Side-chain substitutions in a minibinder against a Burkholderiales SPOR domain-containing protein

A surface of strands, loops and helix with many polar side chains is chemically demanding to bind, because each group stripped of water needs a suitable partner in its place. The site considered here, on a SPOR domain-containing protein from Burkholderiales, poses this problem to a three-helix minibinder of 75 residues. All structures and binding outcomes are computational estimates, and none has been measured.

Target sequence, which may be one domain of the protein: MPDASGPRTCWQANGFTEAQAELLRAELALLGLPASRWQLNEVRSAGRWIVYMGRYDNEAQLERKKVELREIGVSFRDVSSNGLAPGLALGTYSNEAAAQQAREEVERRGVRTAKVAQERAESVSFTLRLPGITSAQRAAIDNLGDAMAGKSLRACN

Starting binder sequence: DDLDELYALELLAEMQEYGEEFKASGDEDAMQAFLYYFVQFIQHIEKVKDFDKKSELNNMAFEILDDFLEALENQ

Each mutant is made from, and compared with, the template, meaning the best design up to that point. Substitutions are always in the binder.

From what the model says, Met31Gln likely diminishes binding greatly. Met31, in the binder's second helix, rests against target Val43, whereas the mutant cannot be placed reliably on the target. Glutamine is of similar length, so the likely fault is its polar amide, a poor partner for valine.

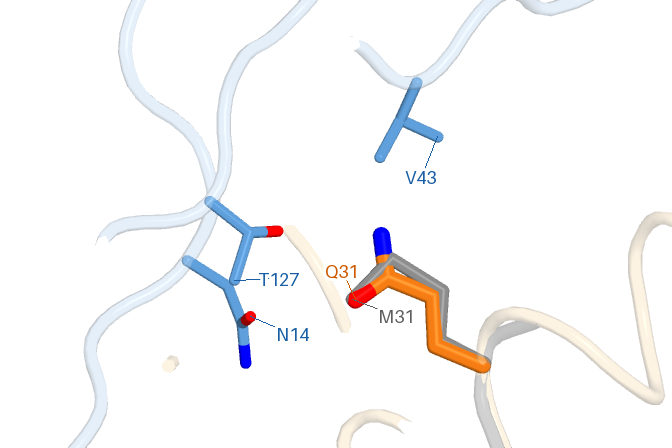
Met31Gln laid onto the template's pose near target Asn14, Val43 and Thr127, with the old side chain gray, the new one orange and target residues blue. The close-ups each come from a single predicted structure, whose polar contacts are dashed; a bond that most other predictions lack is treated as absent in the text.

The model says Ser55Ala severely weakens the interface. Ser55, in the binder's third helix, only grazes target Leu90 and Tyr93, yet removing its hydroxyl leaves no dependable binding mode. These slight contacts do not explain so large a loss.

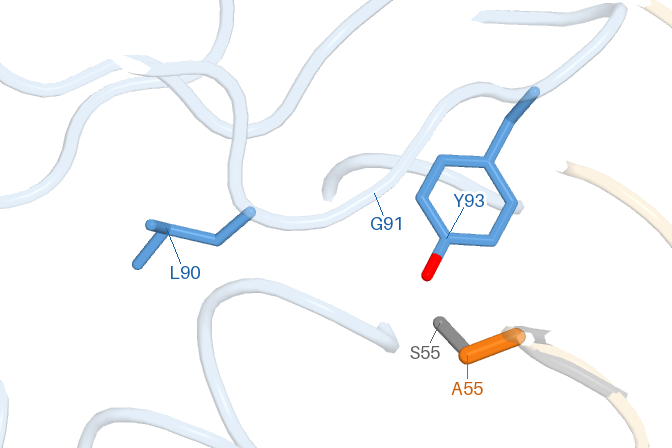
Ser55Ala laid onto the template's pose, with target Leu90, Gly91 and Tyr93.

The binder is altered by Leu35Phe, Ile42Ala, Glu46Asp and Phe51Trp. Its predicted grip is thereby greatly loosened, and its placement becomes uncertain. In the template, binder Phe51 lies against target Ala102, Glu105, Val106 and Arg109, and binder Ile42 against target Ser94, while the other two positions are marginal. Tryptophan may crowd the target helix and alanine may leave a gap, but the effects cannot be separated.

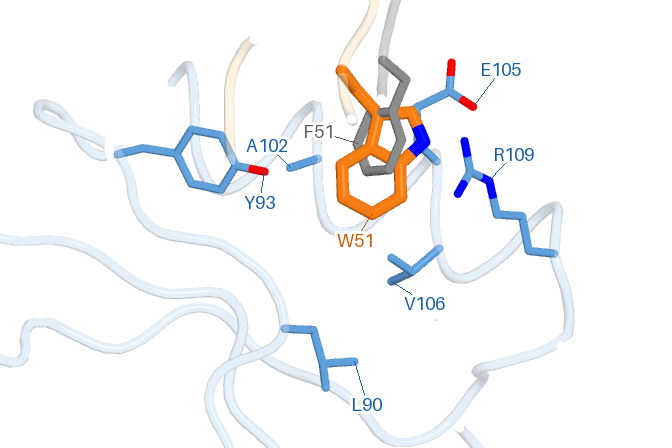
Phe51Trp with target Leu90, Tyr93, Ala102, Glu105, Val106 and Arg109.

The mutant carrying Phe22Met, Glu46Met, Asp52Glu and Asp66Ser is predicted to bind far less strongly than the template, with no credible docked arrangement. The substitutions affect the packing of binder Phe22 on target Asn14 and the salt bridges from binder Asp52 and Asp66 to target Arg109 and Arg48, respectively. Glutamate keeps the charge but serine removes it, which is one plausible contributor.

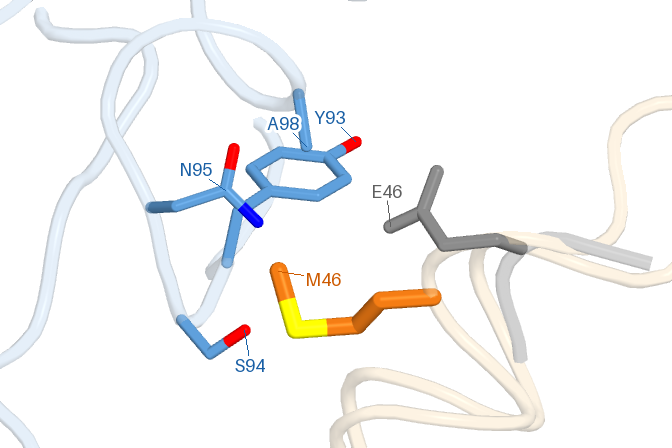
Glu46Met laid onto the template's pose, with target Tyr93, Ser94, Asn95 and Ala98.

Computed affinity following Leu65Glu turns out much higher. The leucine, in the third helix, scarcely reaches target Arg48, whereas the glutamate forms salt bridges with target Arg48 and Arg120. Binder Phe38 also settles against target Ala46, and binder Phe62 gains a backbone hydrogen bond to target Arg48. A carboxylate apparently answers a positive patch that leucine cannot use. This mutant becomes the template.

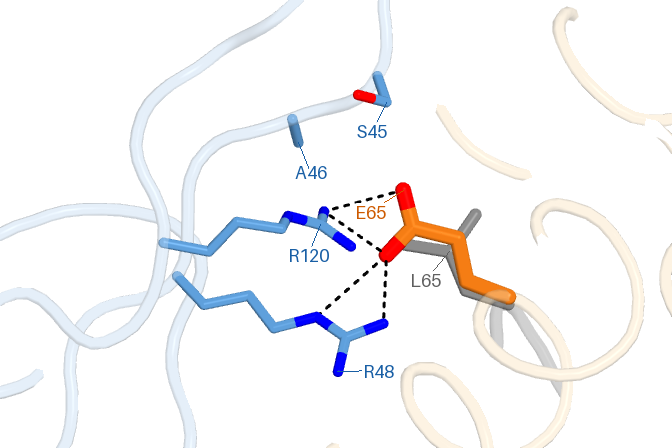
Leu65Glu with target Ser45, Ala46, Arg48 and Arg120.

According to the model, Ala24Pro likely has little effect on binding. This first-helix position goes from brushing target Arg154 to making a backbone hydrogen bond with it, and binder Asp66 gains a salt bridge to target Arg120. The added contacts bring no clear benefit, and the alanine stays.

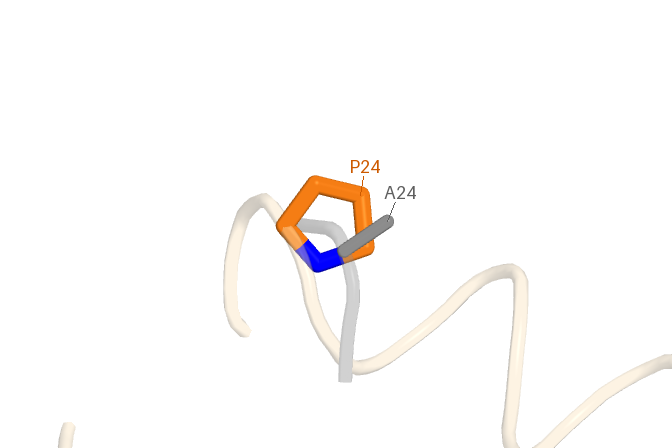
Ala24Pro, with no target residue near enough to be drawn.

The model says Ile42Thr leaves the interface about as strong as before. Threonine, also branched at its beta carbon, meets target Ser94 as isoleucine does, although binder Phe38 loses its packing on target Ala46. The template is retained.

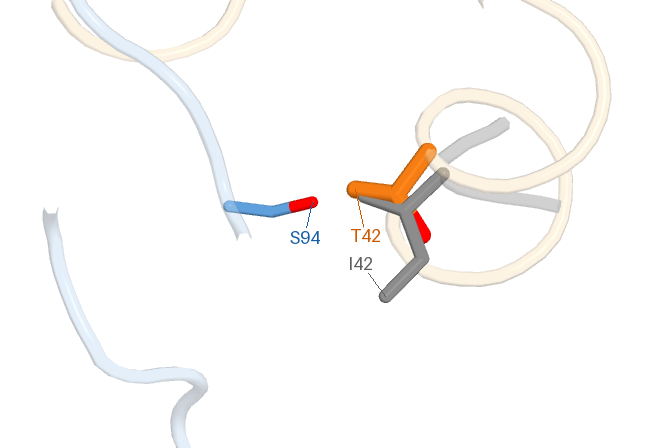
Ile42Thr with target Ser94.

The binder is altered by Asn59Glu, and its modelled grip is thereby tightened. The asparagine, in the third helix, only skims target Gly91 and Thr92. The longer, charged glutamate forms a salt bridge with target Arg77 and a hydrogen bond with target Thr92, which probably accounts for the gain. Binder Phe51 meanwhile trades target Val106 and Arg109 for Gln101 and Tyr93. The substitution is carried forward.

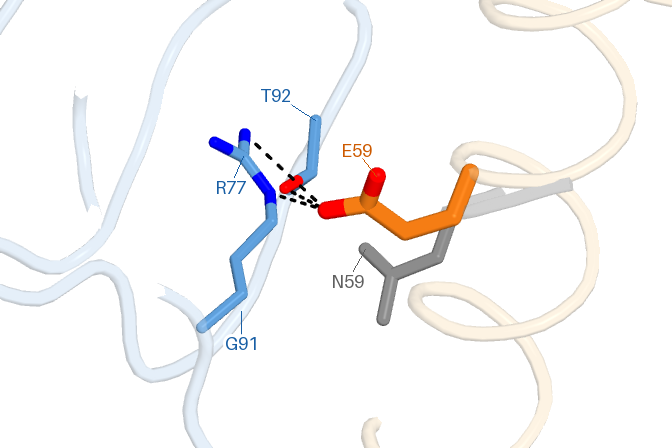
Asn59Glu with target Arg77, Gly91 and Thr92.

With Ser25Thr, Glu28Phe, Ile42Leu and Leu72Tyr, the mutant is expected to bind more strongly than the template. Binder Leu72, late in the third helix, touches target Asn14 and Val43. Tyrosine keeps these contacts, extends to target Gly15 and Ser125, and hydrogen bonds to target Ser125 and Thr127 and to the backbone of Gly15 and Phe126. Binder Phe28 lies against target Asn41 and Arg129, giving up the glutamate's hydrogen bond and salt bridge to them. Binder Thr25 gains a backbone hydrogen bond to target Asn157, and binder Leu42 remains on target Ser94. The tyrosine is an appealing explanation, but its share is not isolated. All four substitutions enter the template.

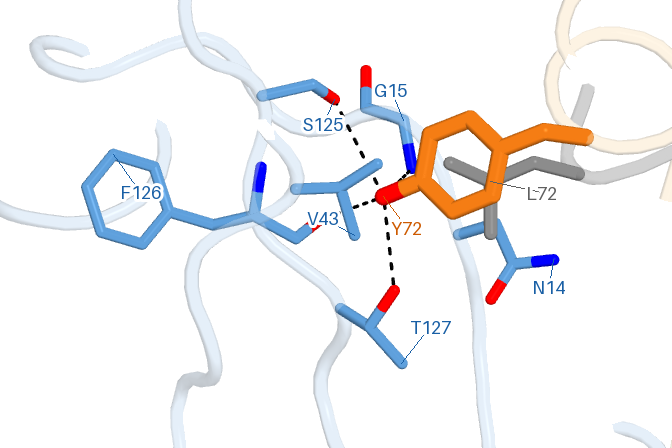
Leu72Tyr with target Asn14, Gly15, Val43, Ser125, Phe126 and Thr127.

Predicted affinity following Glu46Leu turns out much lower. Glu46, in the binder's second helix, hydrogen bonds to target Asn95, while leucine finds no lasting partner. The binder shifts, its Gly26 losing backbone hydrogen bonds to target Gln12 and Arg154 and its Phe51 leaving target Val106. The glutamate may therefore help to set the binder's overall position.

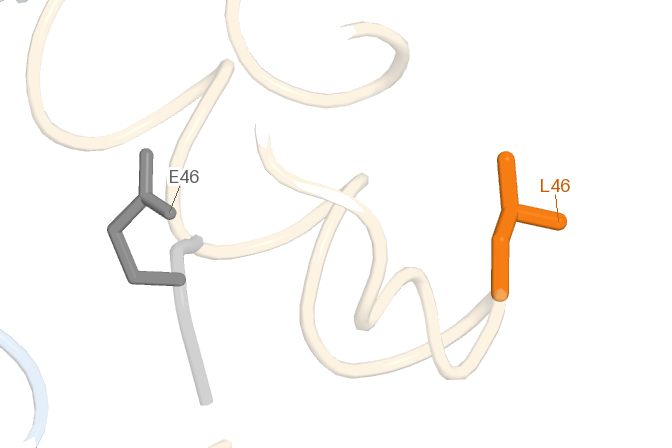
Glu46Leu with the template laid onto the mutant's pose and no target residue near enough to be drawn.

From what the model says, Tyr72Trp likely diminishes binding. Tryptophan covers much the same surface, keeps the hydrogen bond to target Thr127 and adds a backbone one to target Asn14. However, the bonds to target Gly15, Ser125 and Phe126 disappear, and binder Phe68 parts from target Val43. This spot seems to reward a well-placed phenolic hydroxyl more than a larger ring.

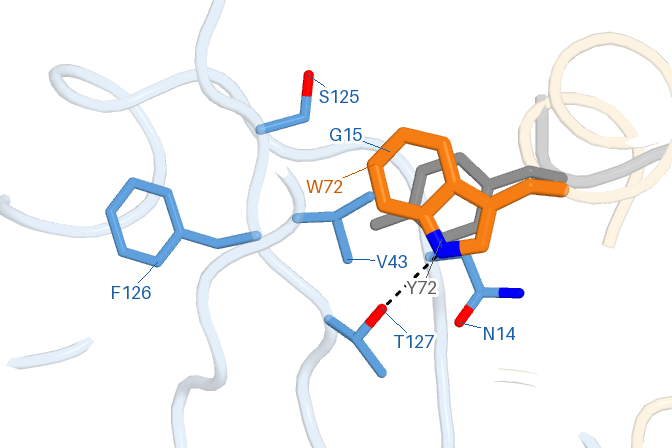
Tyr72Trp with target Asn14, Gly15, Val43, Ser125, Phe126 and Thr127.

In the model, Thr25Tyr leaves the interface essentially intact. The backbone hydrogen bond to target Asn157 persists, and binder Asp27 comes to rest on the same residue. A main-chain contact presumably depends little on the side chain. Threonine is kept.

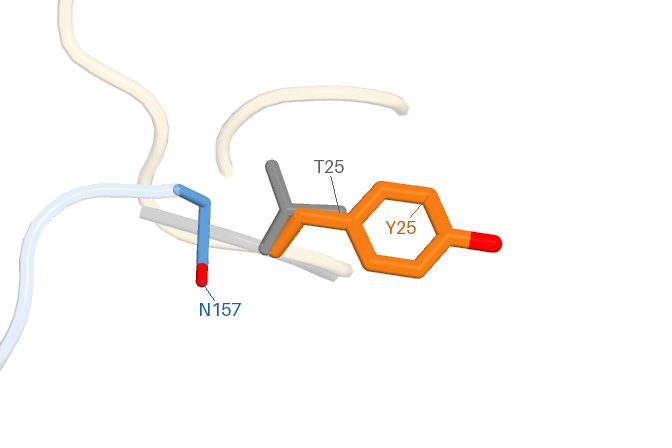
Thr25Tyr with target Asn157.

The binder is altered by Glu59Arg, Asp66Pro, Leu69Glu and Tyr72Trp. Its computed grip is thereby loosened drastically. Binder position 59 releases target Arg77 and Thr92, position 66 releases target Arg48 and Arg120, and position 69 leaves target Ser45, while the tryptophan holds only target Asn14. Arginine facing arginine should repel, and proline may distort the third helix, though no single substitution can be blamed.

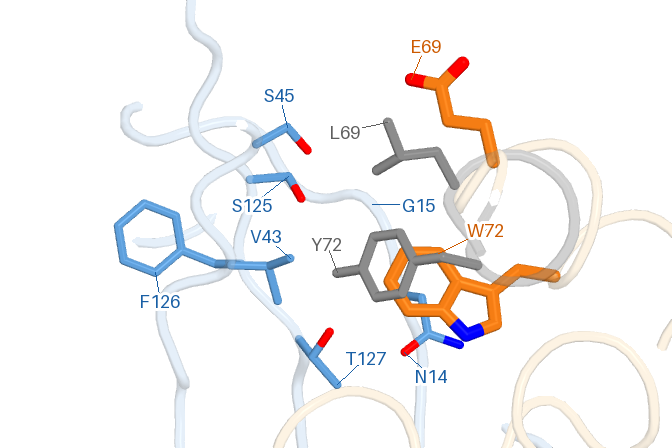
Tyr72Trp and Leu69Glu with target Asn14, Gly15, Val43, Ser45, Ser125, Phe126 and Thr127.

The Gln75Asp mutant is predicted to bind about as strongly as the template. The binder's terminal residue exchanges a hydrogen bond to target Arg154 for one to target Asn14 while still lying against the arginine. The trade appears even and is not adopted.

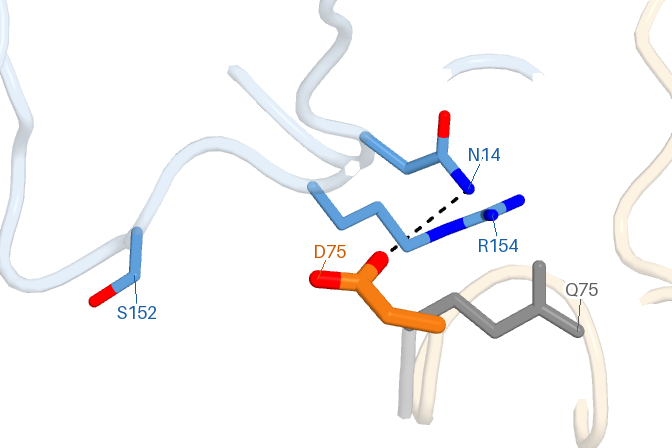
Gln75Asp with target Asn14, Ser152 and Arg154.

Modelled affinity following Thr25Lys, Leu42Lys, Glu59Ser and Glu65Pro turns out far lower, and no trustworthy complex emerges. The carboxylates that pair with target Arg77 and Arg48 are removed, lysines are brought toward an arginine-rich surface, and a proline enters the third helix. Any of these could contribute.

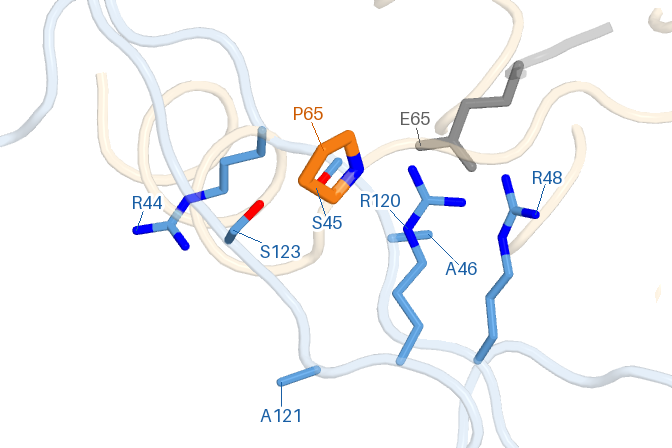
Glu65Pro laid onto the template's pose, with target residues including Ser45, Ala46, Arg48 and Arg120.

By the model's account, combining Met31Glu, Lys54Gln, Asn58Gln and Asp66Asn likely diminishes binding. Binder Asn66 offers only a hydrogen bond to target Arg48, where aspartate has salt bridges to target Arg48 and Arg120, and binder Tyr72 loses its bond to target Ser125. Binder Glu31 keeps methionine's packing on target Val43 and Thr127 and adds a hydrogen bond to the latter, while binder Gln58 and Ser55 engage target Tyr93. The gains apparently fail to offset the losses.

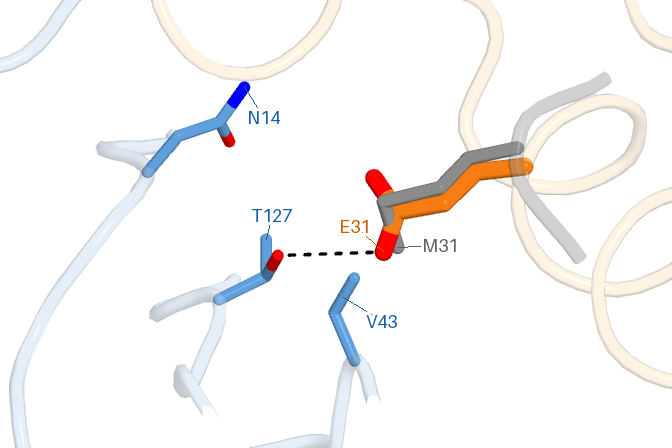
Met31Glu with target Asn14, Val43 and Thr127.

The model says Phe28Trp, Leu42Lys, Glu59Thr and Tyr72Ser together weaken the interface greatly. Binder Trp28 keeps the phenylalanine's partners, but Lys42 leaves target Ser94 and Thr59 has no charge to offer target Arg77. Binder Ser72 makes only a backbone hydrogen bond to target Asn14, probably because its hydroxyl lacks the reach that tyrosine's ring provides. The loss may be shared among these changes.

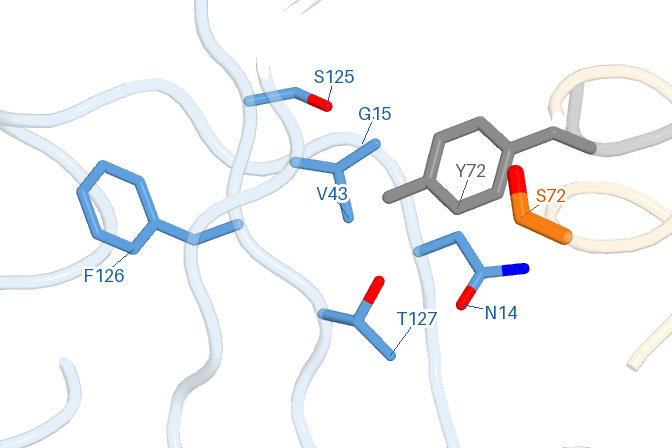
Tyr72Ser with target Asn14, Gly15, Val43, Ser125, Phe126 and Thr127.

The binder is altered by Lys54Leu, and its predicted grip stays much as it was. Leucine sits against target Tyr93, which lysine only brushes, and binder Ser55 gains a hydrogen bond to that tyrosine, but binder Glu46 loses its bond to target Asn95. That bond thus seems dispensable here and may not alone explain the effect of Glu46Leu. The substitution is not carried forward.

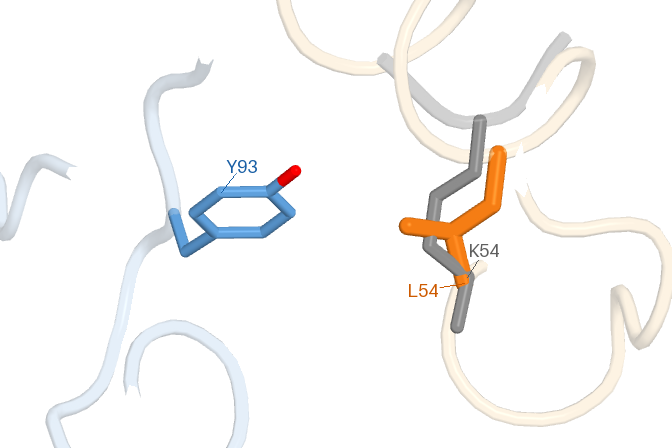
Lys54Leu with target Tyr93.

The best design overall carries Ser25Thr, Glu28Phe, Ile42Leu, Asn59Glu, Leu65Glu and Leu72Tyr. It is predicted to bind far better than the starting design, through a confidently modelled interface.

Final binder sequence: DDLDELYALELLAEMQEYGEEFKATGDFDAMQAFLYYFVQFLQHIEKVKDFDKKSELNEMAFEIEDDFLEAYENQ

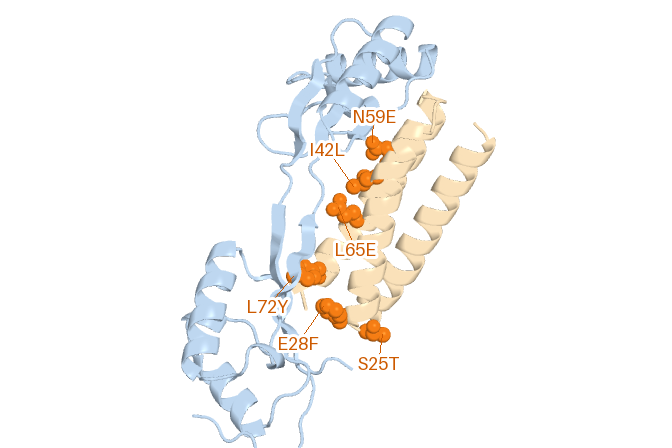
The whole final complex, with the target pale blue, the binder pale orange and side chains that differ from the start as orange spheres.

The predictions favor a binder whose third helix presents carboxylates to the target's arginines. Binder Glu65, facing target Arg48, and binder Glu59, facing target Arg77, are each supported by a single substitution. Binder Asp66 and Asp52 extend the pattern to target Arg120 and Arg109, although they are varied only in combination. At binder position 72, tyrosine is favored over tryptophan, apparently because it joins packing with hydrogen bonds to the target's strands.

Nonpolar side chains complete the modelled interface, with binder Met31 on target Val43, binder Phe51 on the target helix, binder Phe62 across target Arg48 and Thr92 to Ser94, and binder Phe28 on target Asn41 and Arg129. Binder positions 24, 25, 42, 54 and 75 tolerate the single substitutions tried. The predictions disfavor Met31Gln, Glu46Leu and Ser55Ala individually, as well as combinations that remove or reverse the third helix's interface charges or place proline within that helix.